Nanobody mutations against a Glomeraceae DUF952 domain-containing protein

Target sequence: MYDFKVNFLYKILLTSHELPPLSSLEIPIPLTPLDKKDGFIHLSNSTQVIQTAVRFFGNEDEILVLKISYNQNGIKENVKWEAPPELEERFPHLYGDLLIKHIIDIVQVKRLKKGGDKGFEWPEGWLET

Starting nanobody, numbered sequentially along the chain: QVQLVESGGGLVQPGGSLRLSCAASGFDLGFYIMTWVRQAPGKGPEWIATIIGKDHTYYDDSTKGRFTISRDNAKNTLYLQMTSLKPEDTALYYCAKVRVGDDDDLFSRLAYRGPGTQVTVSS

Modelled complex:
């Protein structure tokens, strides 16, 4: 039995990704090409989002990051924690739409100067478990 | 600790132009969703424009094409460039840091706002 305490999940988007107007609470965020292909929305917890940004978005000068309440608005009920083949770490996969109302904040973070795996500059205290 | 201070308002003739500024302190505004709101005497607040990151700008229909939201992250400053001003644009203009959420009332979603700068368009 696994006891898992998560309050927030995160979604990385390219800065060019289409966003509906924030006043449109029931409008879904358009799927990324990867999410369309896989049939679920790839999300991250607070630790995973840092590593995902470095590993898969290292060529981007800036990215958007959505902060999502895990325990509200039906998100938790539609998330499966799944490991990719040959990995032990589980990642949150959302089977369903991500609506504007699910998002509690959006930030744009910029890449730090190169220097190994330094990654992106995050707002202090913004990433929460 | 978070502070937003608007400036650049004034009296302008119809058809004129004005650039409003919003200086932020206590946070880096380039991270966050920023918006301009205005309020005319005796009316409720009216959303004008929102900027998210570098590529997402949104405008109310009444000001679309006339107003441009932008920011300069090095100066930690948000701008509203206004052109083709009309008497109905007369209002107190203020900038705000926006919280996204499940609340239907856009203005209850404003986390912080400044005291505003007065724009008066008089013929």

All structures and binding outcomes were predicted computationally, not measured.

The first design put Phe31→Asp + Tyr58→Val + Arg109→Lys into the starting nanobody. Phe31 had rested against target Val109, Glu121, Trp122 and Pro123, while Tyr58 and Arg109 hydrogen-bonded to the target backbone at Leu19 and Leu22, respectively. The combination was predicted to be highly detrimental to binding. No reliable complex emerged, possibly because two aromatic contact surfaces were removed.

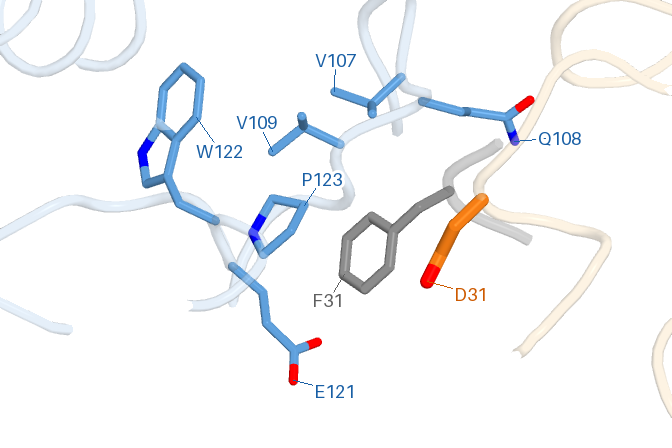
Phe31→Asp near target Val109 and Trp122, with the old side chain gray, the new one orange and target residues blue. Only one of the repeated predictions is pictured each time, with dashes for its possible hydrogen bonds; the description keeps to bonds found in a majority of the models.

Next came His56→Trp + Arg109→Val. His56 had hydrogen-bonded to the target backbone at Thr15 and His17, and Arg109 at Leu22. Predicted affinity fell sharply from the start. The binder could not be placed with confidence; tryptophan may have been too bulky for this target loop.

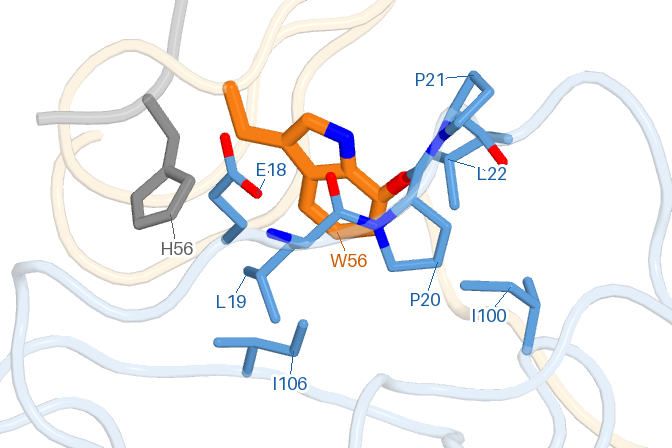
His56→Trp near target Glu18 and Leu19.

Gly53→His + Lys54→Tyr + Asp103→Phe replaced a glycine grazing target Leu64 and Gln108, a lysine salt-bridged to target Glu62, and an aspartate without steady contacts. This seemed to hurt modelled binding badly. The pose was uncertain, but crowding and the lost charge pair were plausible causes.

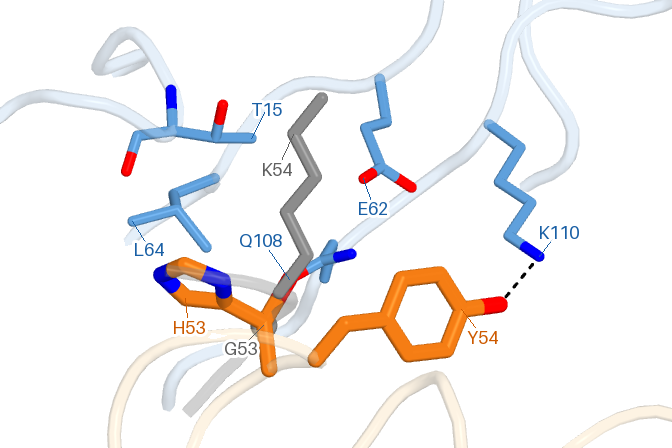
Gly53→His + Lys54→Tyr near target Glu62 and Gln108.

Phe31→Leu + Val98→Leu changed the ring beside target Trp122 and a valine brushing target Asp105. The variant was predicted to bind far less strongly than the current lead, still the starting nanobody. No dependable structure was available to explain why.

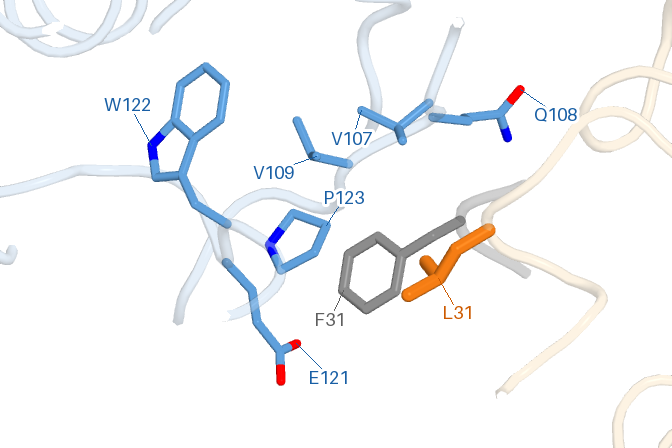
Phe31→Leu near target Val109 and Trp122.

Gly30→Ala + Phe31→Tyr + Arg99→Asn added a hydroxyl to that ring and altered residues grazing target Gln108 and Ile104. The set was computed to be strongly detrimental to binding. With no trustworthy pose, the cause remained unclear.

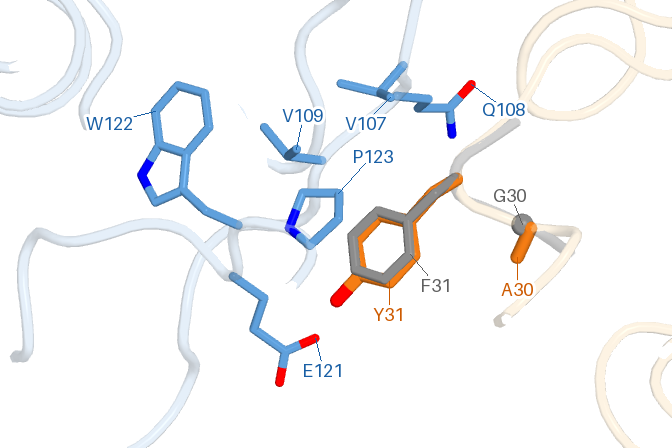
Gly30→Ala + Phe31→Tyr near target Gln108 and Trp122.

In Asp55→Ser + Tyr58→Gly + Asp102→Asn, Asp55 had hydrogen-bonded to target Thr15, Tyr58 had lain against target Pro20 and Pro21, and Asp102 had skimmed target Leu25, Asn73 and Lys101. Predicted affinity weakened. Ser55 and Gly58 held no steady contacts, and Asn102 remained peripheral. Aromatic rings pack well against prolines, so losing the tyrosine probably contributed.

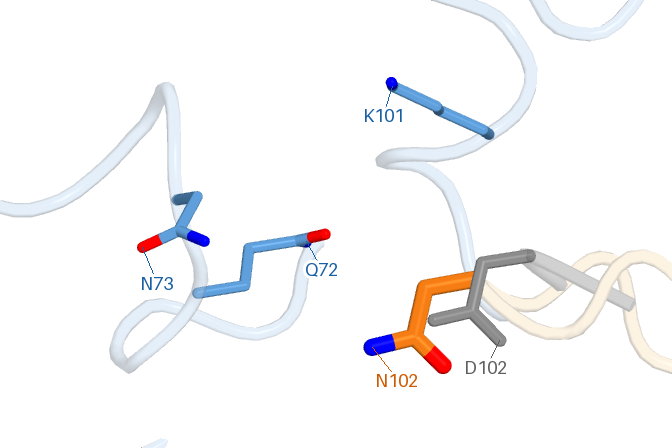
Asp102→Asn near target Gln72, Asn73 and Lys101.

Val100→Tyr + Asp104→Trp followed. Val100 had sat against target Leu22 and Ile103, pairing backbones with target Ile104; binder Asp104 had grazed target Leu25. The pair seemed not to matter for modelled binding and was not kept. Tyr100 also reached target Ile100 but lost the backbone bond, and Trp104 found no partner. Binder Arg99 gained target Asp105, while binder Asp55 left target Thr15. Gains and losses may have cancelled.

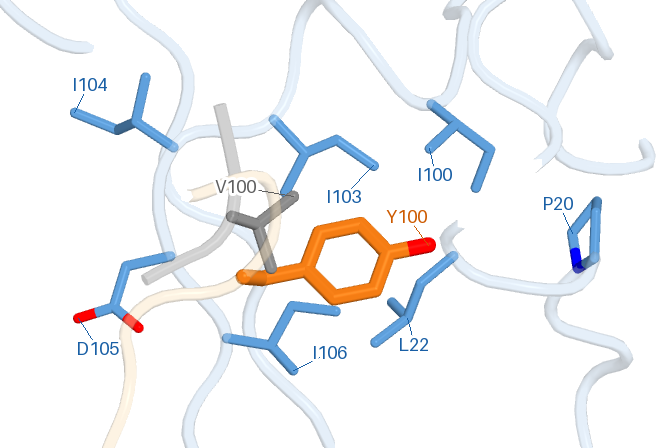
Val100→Tyr near target Leu22, Ile100 and Ile103.

Ile52→Val + Lys54→Thr shortened the isoleucine touching target Leu19, Leu22 and Ile106 and the lysine paired with target Glu62. The variant was expected to bind less strongly than the current lead. Val52 met target Leu64 instead, and Thr54 hydrogen-bonded to Glu62, apparently poor compensation for the hydrophobic cluster and salt bridge.

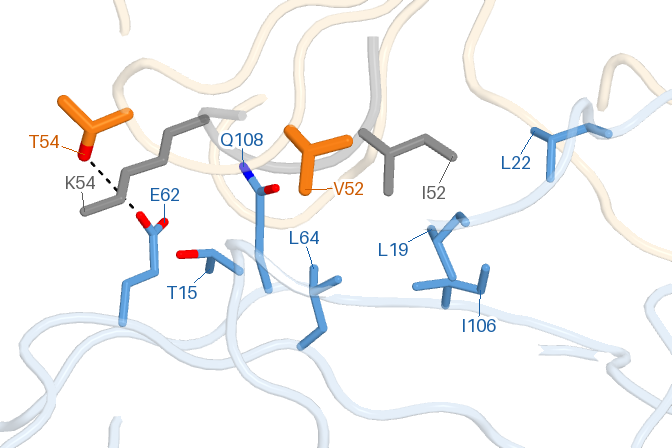
Ile52→Val + Lys54→Thr near target Leu22, Glu62 and Leu64.

Tyr32→Gly + Lys54→Asn + Gly101→Ser changed the ring against target Val107, the same lysine, and a glycine near target Ile103. These mutations were predicted to be very damaging to binding. No convincing pose formed, perhaps because packing and charge pairing were removed together.

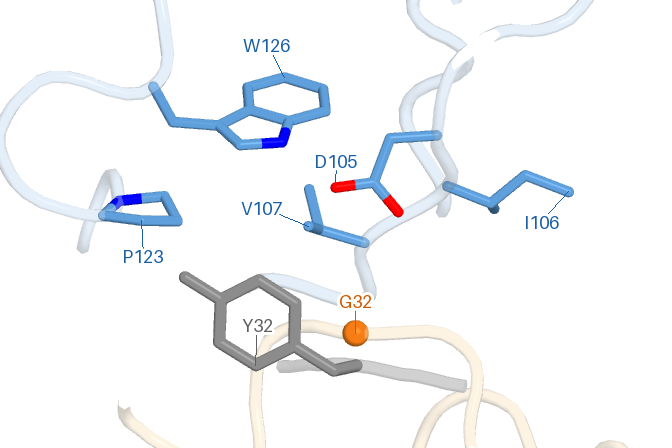
Tyr32→Gly near target Val107 and Pro123.

Phe31→Val + Ile33→Val trimmed the ring beside target Trp122 and an isoleucine touching target Leu22 and Ile106. Predicted affinity improved, and this design became the current lead. Val31 kept the backbone hydrogen bond to target Gln108 and now leaned on target Val107; Val33 retained Ile106. Beta-branched valine favors extended backbones and may have suited pairing with this target strand, although neither mutation was tested alone.

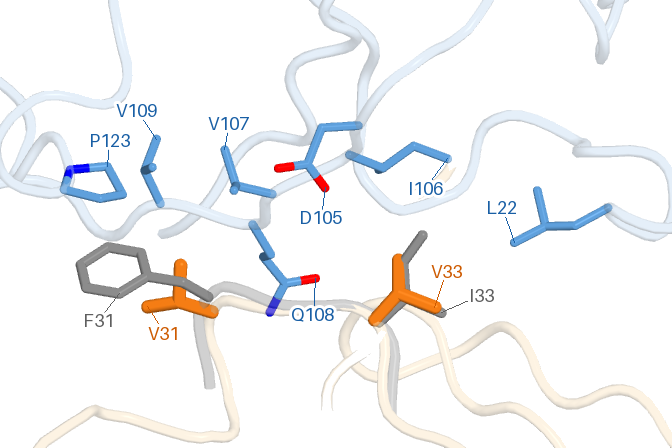
Phe31→Val + Ile33→Val near target Ile106, Val107 and Gln108.

On that background, Asp55→Arg + Val98→Leu + Asp102→Gly altered residues lightly touching target Thr15, Asp105 and Lys101, respectively. This seemed to help modelled binding, and all three were carried forward. Arg55 settled against target Ser16, while Leu98 and Gly102 made only glancing contacts. Arginine's reach or the removal of two negative charges may have helped. Leu98 was evidently tolerated here, casting suspicion on its earlier companion, Leu31.

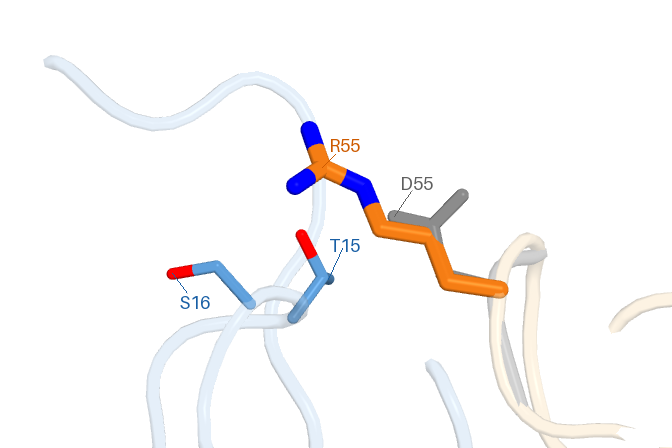
Asp55→Arg near target Thr15 and Ser16.

Ile52→Leu + Asp103→Ser changed the isoleucine against target Leu19, Leu22 and Ile106 and an aspartate with no steady partner. The variant was predicted to bind about as strongly as the current lead, which stayed. Leu52 contacted target Leu64 and Ile106, and Ser103 remained free. Binder Val33 picked up target Leu22, possibly offsetting the shift.

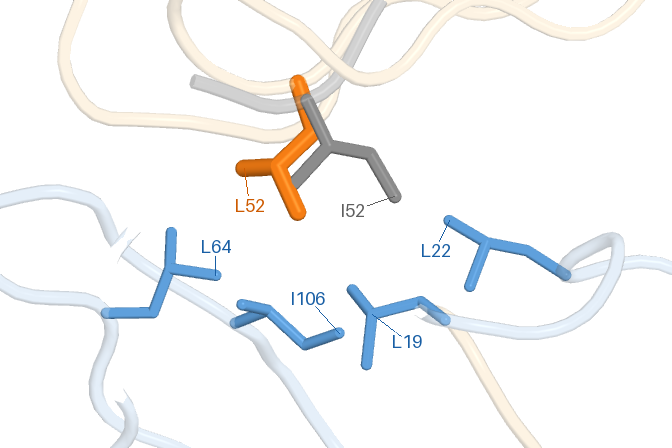
Ile52→Leu near target Leu19, Leu22, Leu64 and Ile106.

Ile52→Leu + Asp103→Ser + Ser108→Ala repeated those mutations and also changed a serine lacking stable target contact. It was computed to be neutral for binding and was set aside. Leu52 sat as before, Ser103 grazed target Leu25, and Ala108 stayed free. Contacts around target Leu22 were redistributed, and binder Lys54 lost its salt bridge, suggesting that bridge was not indispensable.

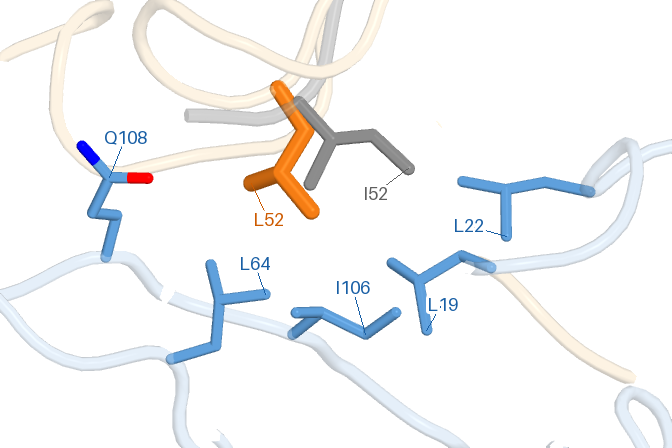
Ile52→Leu near target Leu64, Ile106 and Gln108.

Ile52→Leu + Ser108→Ala changed just the packed isoleucine and the free serine. Predicted affinity was about unchanged, and the current lead stood. Leu52 again met target Leu64 and Ile106. Binder Val33 and Tyr58 took over target Leu22 from positions 52 and 100, apparently an even trade.

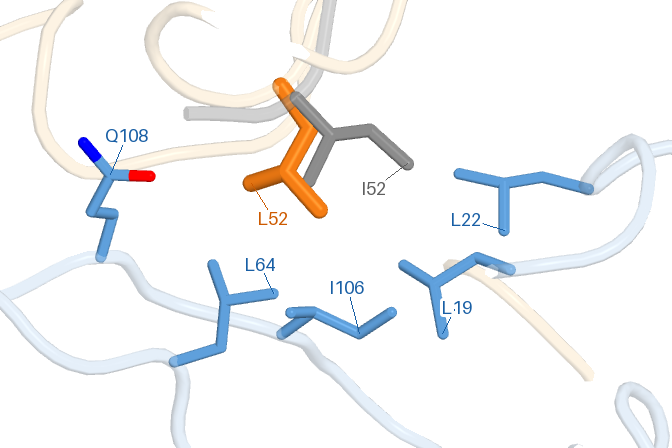
Ile52→Leu near target Leu22, Leu64 and Ile106.

In Gly30→His + Val31→Ile + Val100→Trp, Gly30 had grazed target Gln108, Val31 had touched target Val107, and Val100 had nestled against target Leu22, Ile103, Asp105 and Ile106. The mutations seemed to hurt modelled binding severely. His30 reached target Lys110, Ile31 kept valine's contacts, and Trp100 added target Ile100 but lost Ile106. The contacts did not explain so large a drop; strain from added bulk was one possibility.

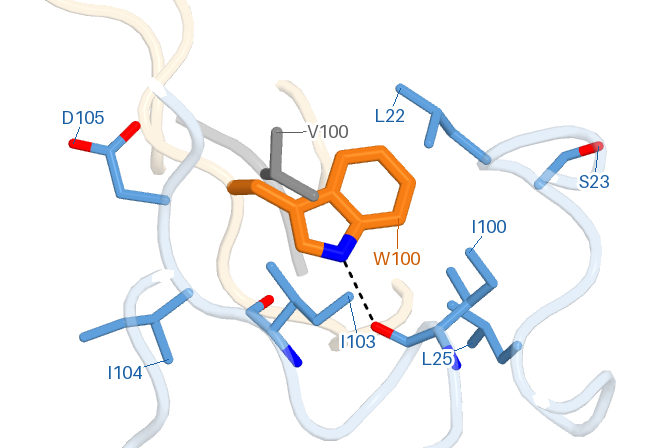
Val100→Trp near target Leu22, Ile100 and Ile103.

Thr50→Gln + His56→Ser + Gly101→Glu replaced a threonine skimming target Leu22, a histidine contacting target His17 and Leu19, and a glycine backbone-bonded to target Ile103. The variant was predicted to bind much less strongly than the current lead. Gln50 hydrogen-bonded to the target backbone at Pro20 and Leu22, and Glu101 kept its backbone bond. However, Ser56 made only faint contacts and binder Tyr58 lost its bond to target Leu19, so a loosened hold on this loop may have outweighed the gains.

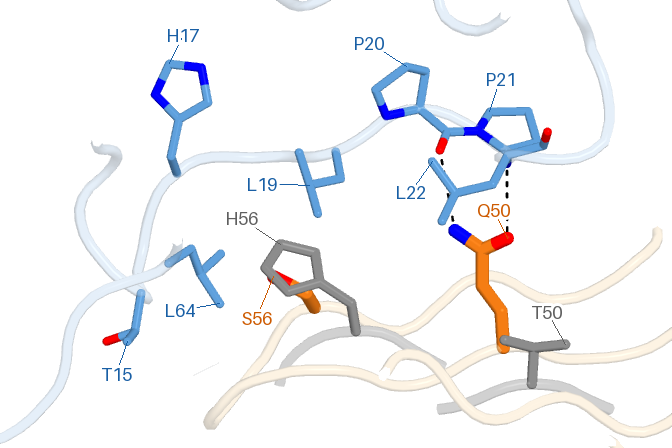
Thr50→Gln + His56→Ser near target His17, Leu19, Pro20 and Leu22.

The best design overall carried Phe31→Val + Ile33→Val + Asp55→Arg + Val98→Leu + Asp102→Gly. Its interface was confidently modelled, and its predicted binding was far better than the start's.

Final sequence: QVQLVESGGGLVQPGGSLRLSCAASGFDLGVYVMTWVRQAPGKGPEWIATIIGKRHTYYDDSTKGRFTISRDNAKNTLYLQMTSLKPEDTALYYCAKLRVGGDDDLFSRLAYRGPGTQVTVSS

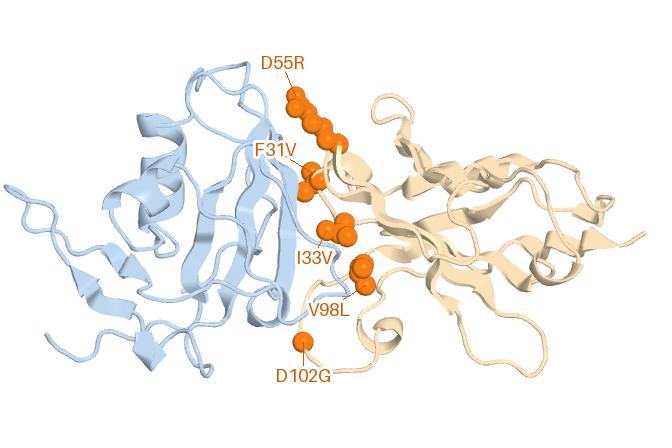
The final complex, with the target pale blue, the binder pale orange and mutated side chains as orange spheres.

The predictions favored backbone pairing along target residues 103–108, through binder Val31, Val100 and Gly101. They favored compact hydrophobic side chains at binder positions 31, 33 and 100, with isoleucine or leucine at 52, covering target Leu22, Ile106 and Val107. Binder Tyr32 added a ring against Val107. The target loop from Ser16 to Pro21 was best served by a long arginine at binder position 55 and the hydrogen-bonding rings of His56 and Tyr58, while binder Lys54 complemented target Glu62.

The predictions disfavored shrinking binder Tyr32, His56 or Tyr58, replacing Lys54, placing tryptophan at 56, using aspartate, leucine or tyrosine at 31, and enlarging 30, 31 and 100 together. Each of these warnings came from combined mutations, so individual blame remained uncertain.